# Fitting a minibinder to a bacterial YwpF-like protein

An arginine stands on a loop of the target, a bacterial YwpF-like protein, offering a positive charge beside strands that mix hydrophobic and acidic side chains. An 85-residue minibinder is set against this surface. All structures and binding outcomes here come from computation, and none is an experimental measurement.

Target sequence: MKTFKLVSLDIIEEQKEDITLRSIELKDGLIINREDDHGRWLVEAFISKDYKSYFQSYIEKNEKVMLQVLITKKSNSPATFLVSPIDINEFEEEMNVIFIGAMIDKKQEQVEKLLQVLLEEGYQGKRLLEEFRRRTAGTPN

Starting binder: MSLEEEVLEVVKEYFKERGFKRGVAIDNLKEDIIIVKLFFDDDSIFTVVLDLDEVSDAKNVNDVVRDRIEKQGKSRYFRHIFEEV

Backbone model:
């Protein structure tokens, strides 16, 4: 298991025919490569309780979400993750959200461009992310 | 005392001379991890992560937790994996 500092977290949101980024104000953040047989990553965001209803909505709908993150240093290139929120823990003024999923081996510009193309083709919601995954996994392993 | 609370106490002892404002322990039994966070008076946060099995199977929980603090705080993998070199 390897641990990394999550220093910036944006949520990729779908609007009608466009992709927008929602910045999450981190109090702290952590990225964990489990180094297991399943290639799973965990992302932990330690944040204000004000975010509870936002992330709870993804859990209740059983929806995946795409993250654009900066790891270790703000000067690093962004990384993309396709994940599901699996847990929320509340404390006095804070909460955490734990996500599980995979890192996408594509640059930010390629990710955003492909998502925009898929929106123009009429993909939305779950179908958008499913088709995105299908097209990014089309290269032989 | 739960296992995550035991880990938290070791982390608190490690940093007692520096001082800290508070700490929290989080367990995720589905993913078998423990996350502990300490909050310092200067608003900085220290976080340590352990595998649940690593702690539950330990001969000495103090040694396991202290070793993880040292390794996580000094690891160059965080820098080298995500830095352009």

That arginine is target Arg34, and it initially forms salt bridges with binder Glu31 and Asp51. Three binder strands supply most of the other contacts. Each trial mutates the running best, which at first is the starting binder, and mutations carry forward only when predicted binding strengthens.

## Trial 1: Arg22Thr

What happens when Arg22Thr puts a short, neutral side chain on the binder's first strand? Predicted binding is weaker. Arginine forms a salt bridge with target Glu94, whereas threonine finds no steady partner. The binder shifts, gaining some hydrophobic contacts but losing the bonds from its Lys37 and Thr47 to target Asp28. The charge pair may therefore help hold the strands in position.

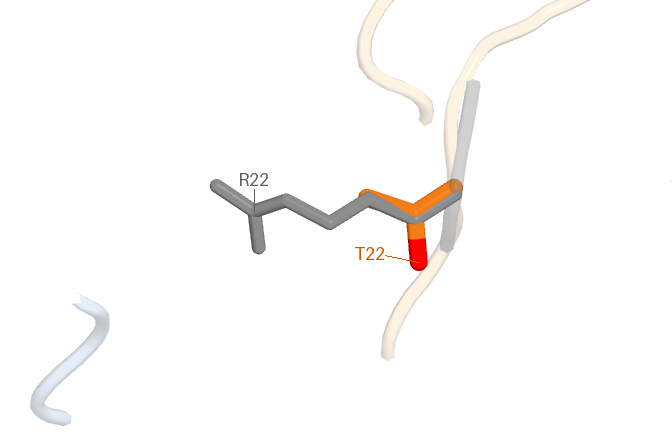
Arg22Thr is shown with the old binder laid onto the new pose, old side chain gray and new orange; target residues, blue in close-ups, are too distant to appear here. Here and below, any dashes link polar atoms that lie close in one sampled model; the discussion ignores those that don't recur across predictions.

## Trial 2: Phe82Lys

Does Phe82Lys, trading a ring for a charge in the third helix, make a difference? Predicted binding stays about the same. Phenylalanine has no steady target contact in this design, and lysine only grazes target Met103, so there seems little to lose or gain. The binder keeps Phe82.

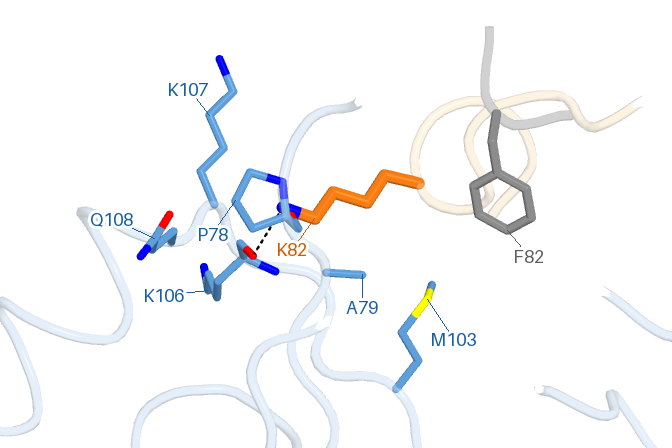
Phe82Lys appears near target Pro78, Ala79, Met103 and Lys106, with the old binder overlaid on the new pose.

## Trial 3: Asn28Phe and Ile45Ala

How does the binder fare with Asn28Phe on its first strand and Ile45Ala on its third? The pair weakens predicted binding. Phenylalanine rests against target Asp87 but cannot make asparagine's hydrogen bond to it. Alanine loses isoleucine's contact with target Asp28, and binder Thr47 also lets go of that aspartate. Either mutation could be responsible.

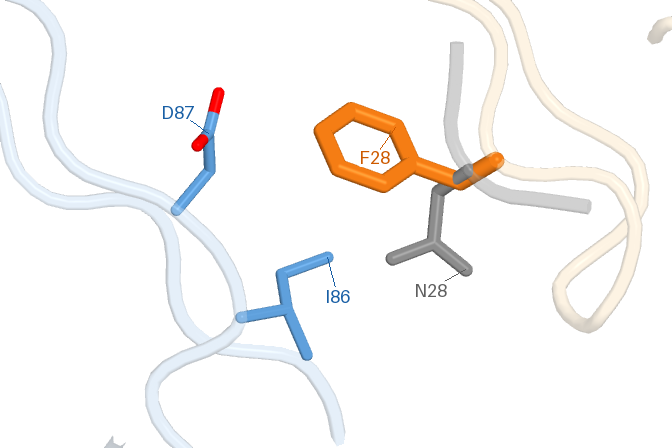
Asn28Phe is drawn beside target Ile86 and Asp87, with the old binder overlaid on the new pose.

## Trial 4: Phe39His and Leu50Lys

What if Phe39His and Leu50Lys make the second and third strands more polar? Binding is predicted to be weaker. Histidine lies against target Phe46 as phenylalanine does, and lysine, like leucine, merely brushes target Met1. These contacts do not explain the decline or identify which mutation causes it.

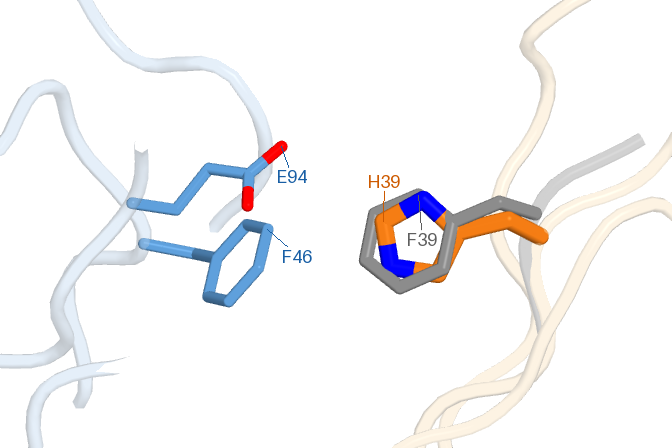
Phe39His is shown with target Phe46 and Glu94.

## Trial 5: Gln72Leu

Does a hydrophobic replacement in the third helix, Gln72Leu, matter? It leaves predicted binding essentially unchanged. Both side chains only skim target Thr3, which suggests that this position is too peripheral for its polarity to count. Glutamine stays.

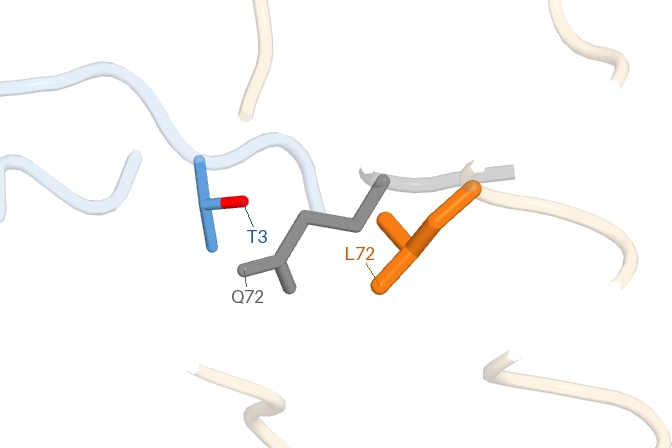
Gln72Leu is shown beside target Thr3.

## Trial 6: Ile35Val and Phe39Leu

What comes of trimming the second strand's side chains with Ile35Val and Phe39Leu? The result is weaker predicted binding. Isoleucine lightly touches target Glu44, while valine settles against target Ile98. Leucine loses phenylalanine's contact with target Phe46. The binder moves, and its Glu31 gives up the salt bridge to target Arg34. Smaller side chains may seat the strand differently, though their separate effects are unknown.

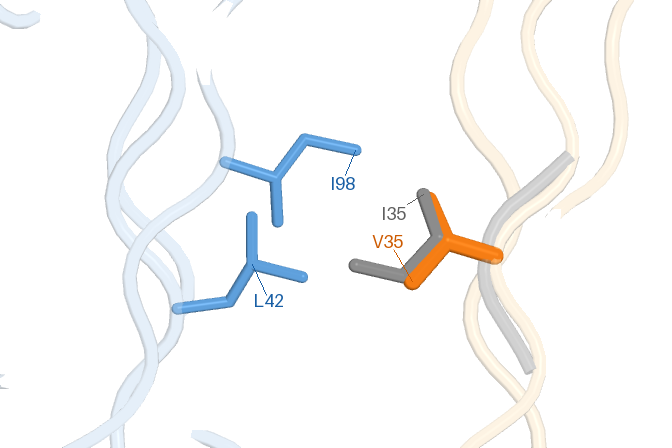
Ile35Val appears with target Leu42 and Ile98, with the old binder overlaid on the new pose.

## Trial 7: Ile35Lys

And how does a positive charge, Ile35Lys, do on that same strand? Predicted binding weakens. Lysine turns a faint contact with target Glu44 into a salt bridge, but binder Asn28, Glu31 and Thr47 lose polar links to target Asp87, Arg34 and Asp28, respectively. An attractive local charge pair can apparently cost more elsewhere than it brings.

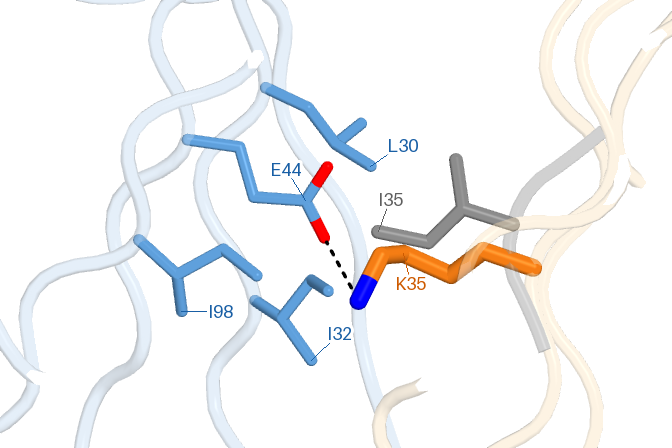
Ile35Lys is drawn among target Leu30, Ile32, Glu44 and Ile98.

## Trial 8: Asn28Gln and Glu83Met

What follows from Asn28Gln on the first strand together with Glu83Met near the binder's end? Predicted binding holds roughly level. The longer amide exchanges a hydrogen bond to target Asp87 for packing against target Ile98, possibly an even trade. Neither side chain at binder position 83 has a steady partner here. Both mutations are dropped.

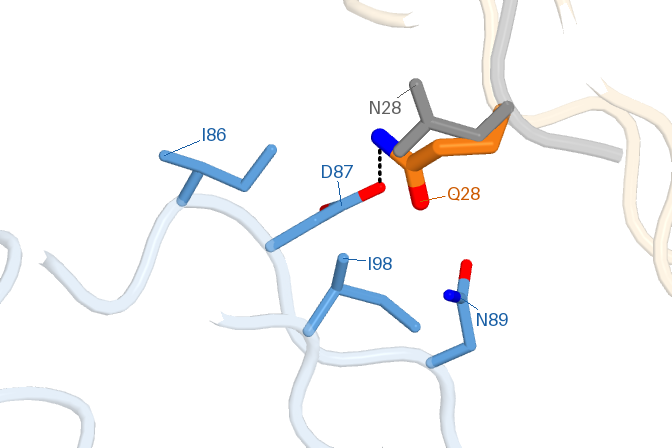
Asn28Gln is shown with target Ile86, Asp87, Asn89 and Ile98.

## Trial 9: Lys37His

How does the second strand respond to Lys37His? With histidine, predicted binding is weaker. Lysine makes salt bridges to target Asp28 and Glu44 while leaning on target Phe46, but histidine manages only a hydrogen bond to that glutamate. Being shorter and mostly uncharged, it probably cannot serve both acids at once.

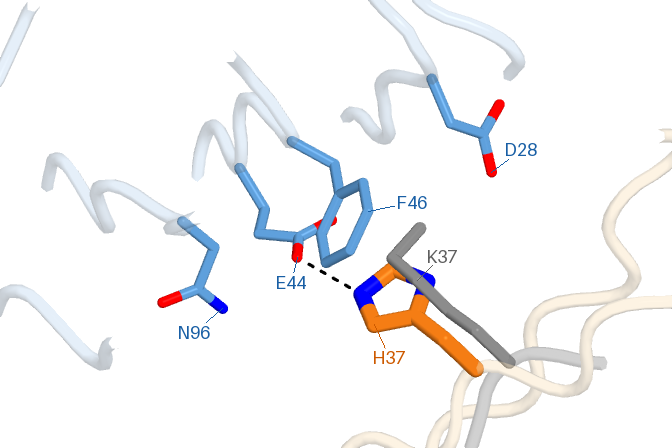
Lys37His appears with target Asp28, Glu44, Phe46 and Asn96.

## Trial 10: Asp51Asn

What does removing a charge from the third strand with Asp51Asn do? There is no appreciable change in predicted binding. The salt bridge to target Arg34 becomes a hydrogen bond, so a neutral group of similar size seems an adequate substitute. The starting binder remains the running best.

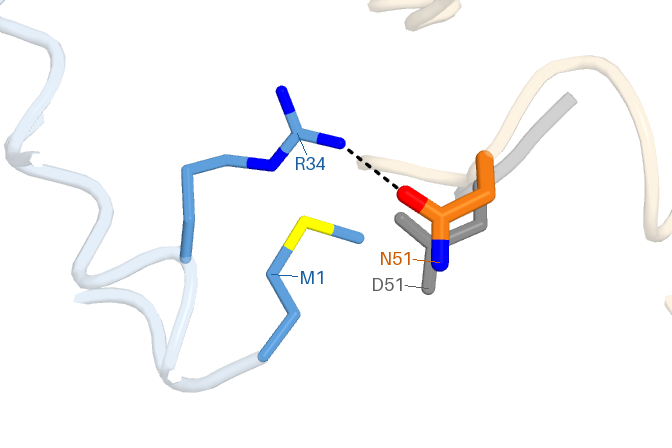
Asp51Asn is drawn with target Met1 and Arg34.

## Trial 11: Lys37Arg

Does exchanging one positive side chain for another, Lys37Arg, count for anything? Predicted binding is stronger, and this design becomes the running best. Arginine keeps the salt bridges to target Asp28 and Glu44 and the contact with target Phe46, and it also packs against the aspartate. Its broad, flat charged group may span the acids better than lysine or histidine. The gain comes even though binder Glu31 loses its salt bridge to target Arg34.

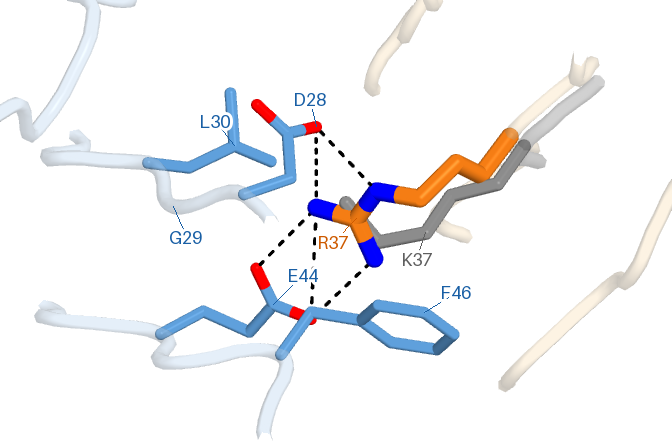
Lys37Arg is shown among target Asp28, Gly29, Leu30, Glu44 and Phe46.

## Trial 12: Ile45Pro

What happens when Ile45Pro brings proline into the third strand? Predicted binding becomes much weaker. Proline retains the contact with target Asp28 and adds target Phe46, but the binder shifts. Its Arg22, Ile26 and Asn28 lose their links to target Glu94, Phe91 and Asp87, respectively. The cost seems to lie in this design's rearrangement more than in proline's own contacts.

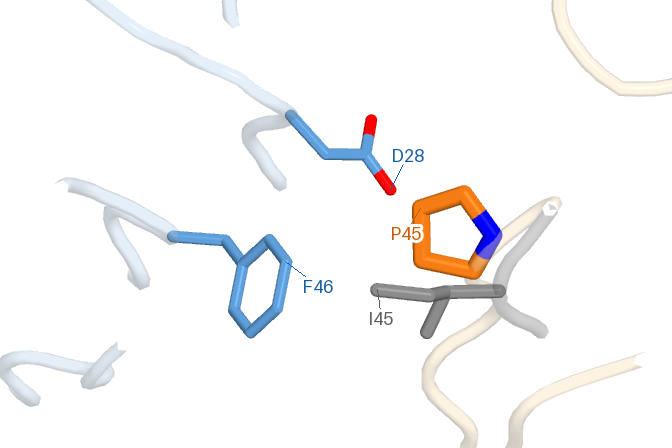
Ile45Pro appears beside target Asp28 and Phe46, with the old binder overlaid on the new pose.

## Trial 13: Glu31Tyr

How does Glu31Tyr, an aromatic ring in place of an acid, suit the loop between the first and second strands? It strengthens predicted binding and joins Arg37 in the running best.

Glutamate makes a backbone hydrogen bond to target Arg34 and rests against target Leu42, Ile86 and Ile100. Tyrosine hydrogen-bonds to the backbone of target Ile32, Arg34 and Arg40, packing against those residues as well as target Trp41, Leu42 and Ile100. Next door, binder Asp32 gains a backbone hydrogen bond to target Arg34. A ring tipped with a hydroxyl plausibly suits this pocket because it can both cover hydrophobic surface and reach polar backbone atoms.

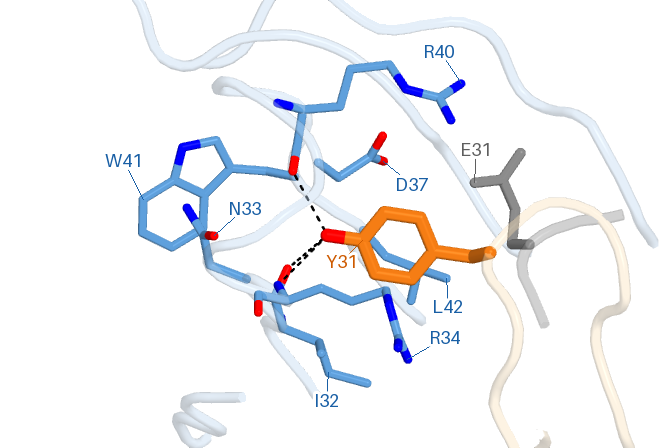
Glu31Tyr is drawn among target Ile32, Asn33, Arg34, Arg40, Trp41 and Leu42.

## Trial 14: Lys30Ile and Ile45Pro

What if Lys30Ile in that loop is combined with Ile45Pro on the third strand? Predicted binding comes out stronger, and both mutations enter the running best. Isoleucine lies against target Ile86 as lysine does, and proline preserves the contact with target Asp28, although binder Thr47 loses its hydrogen bond there.

A hydrophobic partner may suit target Ile86 better, but neither mutation can be credited alone. This time proline arrives without a shift of the binder, which suggests that its effect depends on the surrounding sequence.

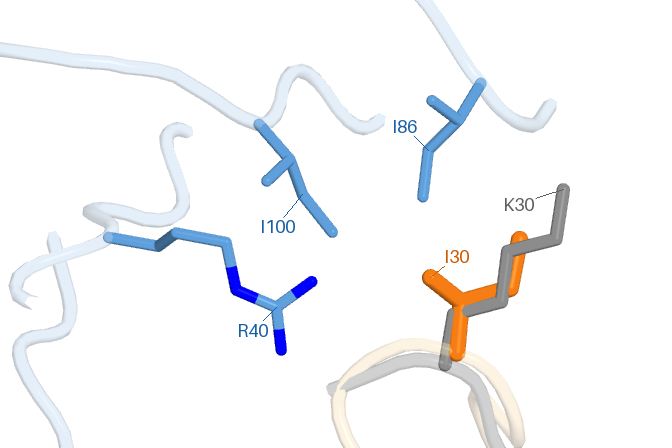
Lys30Ile is shown with target Arg40, Ile86 and Ile100.

## Trial 15: Val24Glu and Ile26Asn

How does the first strand take the polar pair Val24Glu and Ile26Asn? Binding is predicted to be far weaker. In the running best, valine lies against target Phe46 and Phe91, and isoleucine against target Asn89 and Phe91. Neither replacement keeps a steady contact, and the binder adopts a different pose. Polar groups are probably poor partners for this aromatic patch, since they must shed water for little return.

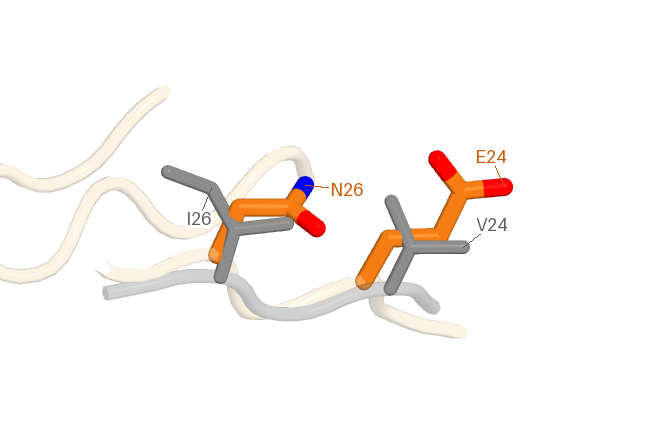
Val24Glu and Ile26Asn appear with the old binder overlaid on the new pose and no target residue near enough to draw.

## Trial 16: Val24Glu and Asp51Glu

What about pairing Val24Glu with Asp51Glu on the third strand? Together they weaken predicted binding greatly. Binder Glu24 still touches target Phe91 but loses valine's contact with target Phe46. Binder Glu51 keeps the salt bridge to target Arg34 and adds packing against target Met1, while binder Arg68 loses its hydrogen bond to that methionine's backbone. This trial alone cannot divide the cost between the mutations.

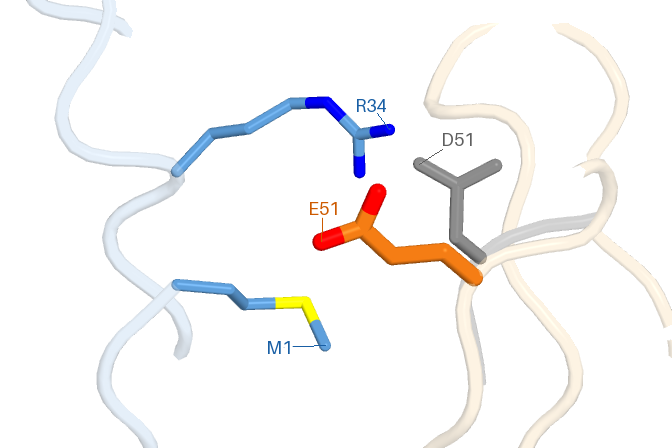
Asp51Glu is drawn beside target Met1 and Arg34.

## Trial 17: Tyr31Glu

Now that its neighbour in the loop has changed, what does restoring glutamate through Tyr31Glu do? Predicted binding is much weaker. Glutamate keeps the backbone hydrogen bond to target Arg34 and forms a salt bridge with target Arg40, but tyrosine's side-chain hydrogen bonds and much of its packing disappear. The binder also shifts, separating its Arg22 from target Glu94. Filling the pocket appears to matter more than matching the nearby charge.

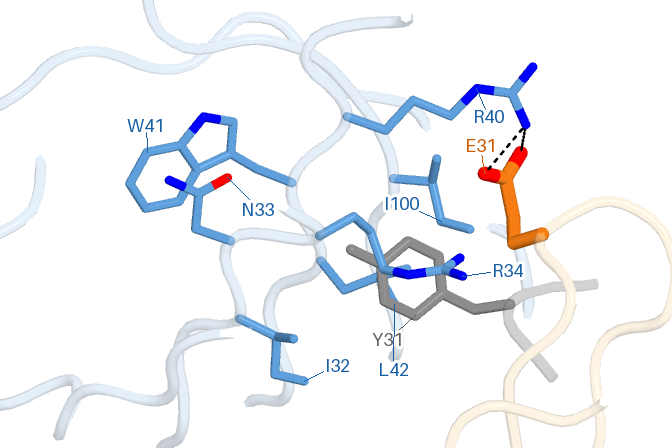
Tyr31Glu is shown among target Ile32, Arg34, Arg40, Trp41, Leu42 and Ile100.

## Trial 18: Asp51Glu

How much can Asp51Glu, a single extra methylene group, matter on its own? It makes predicted binding far weaker. The salt bridge to target Arg34 survives, and glutamate adds a contact with target Met1. However, binder Tyr31 loses its hydrogen bonds to the backbone of target Ile32 and Arg34, and binder Asp32 loses its backbone bond to the same arginine. Since asparagine is tolerated in the starting binder, length is the likely problem: the longer side chain may disturb how the binder's loop meets the target.

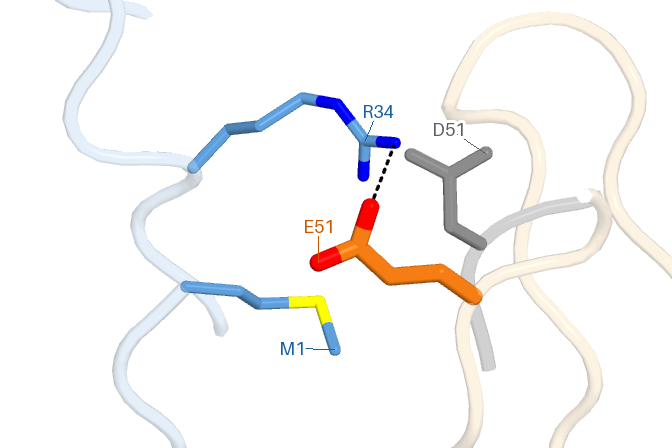
Asp51Glu appears with target Met1 and Arg34.

## The final design

The overall best is the design from trial 14, carrying Lys30Ile, Glu31Tyr, Lys37Arg and Ile45Pro. Its predicted binding is far stronger than the starting binder's, and its interface is modelled with confidence.

Final binder: MSLEEEVLEVVKEYFKERGFKRGVAIDNLIYDIIIVRLFFDDDSPFTVVLDLDEVSDAKNVNDVVRDRIEKQGKSRYFRHIFEEV

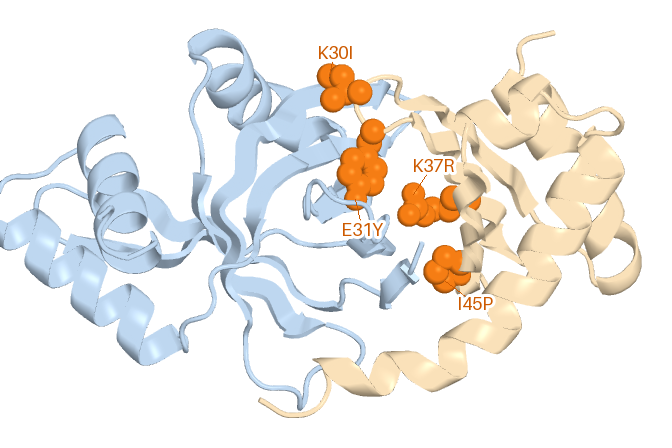
The final complex has the target in pale blue and the binder in pale orange, with side chains that differ from the start as orange spheres.

## What this target wants from a binder

The predictions favor tyrosine at binder position 31, filling the pocket beside target Arg34 and bonding to its backbone, and arginine at binder position 37, spanning target Asp28 and Glu44. They also favor keeping binder Arg22 opposite target Glu94 and a short polar side chain at binder position 51. Evidence from paired mutations is less direct, but it supports hydrophobic residues at binder positions 24, 26 and 39 over target Phe46 and Phe91, and binder Ile30 against target Ile86.

On the binder, the predictions argue against lengthening Asp51, returning Tyr31 to glutamate, placing histidine at 37 or lysine at 35, and making positions 24 and 26 polar together. Proline at 45 is favored only in the company of Ile30 and Tyr31. A new salt bridge is not enough by itself in these models, so each mutation is best judged by what the rest of the interface keeps.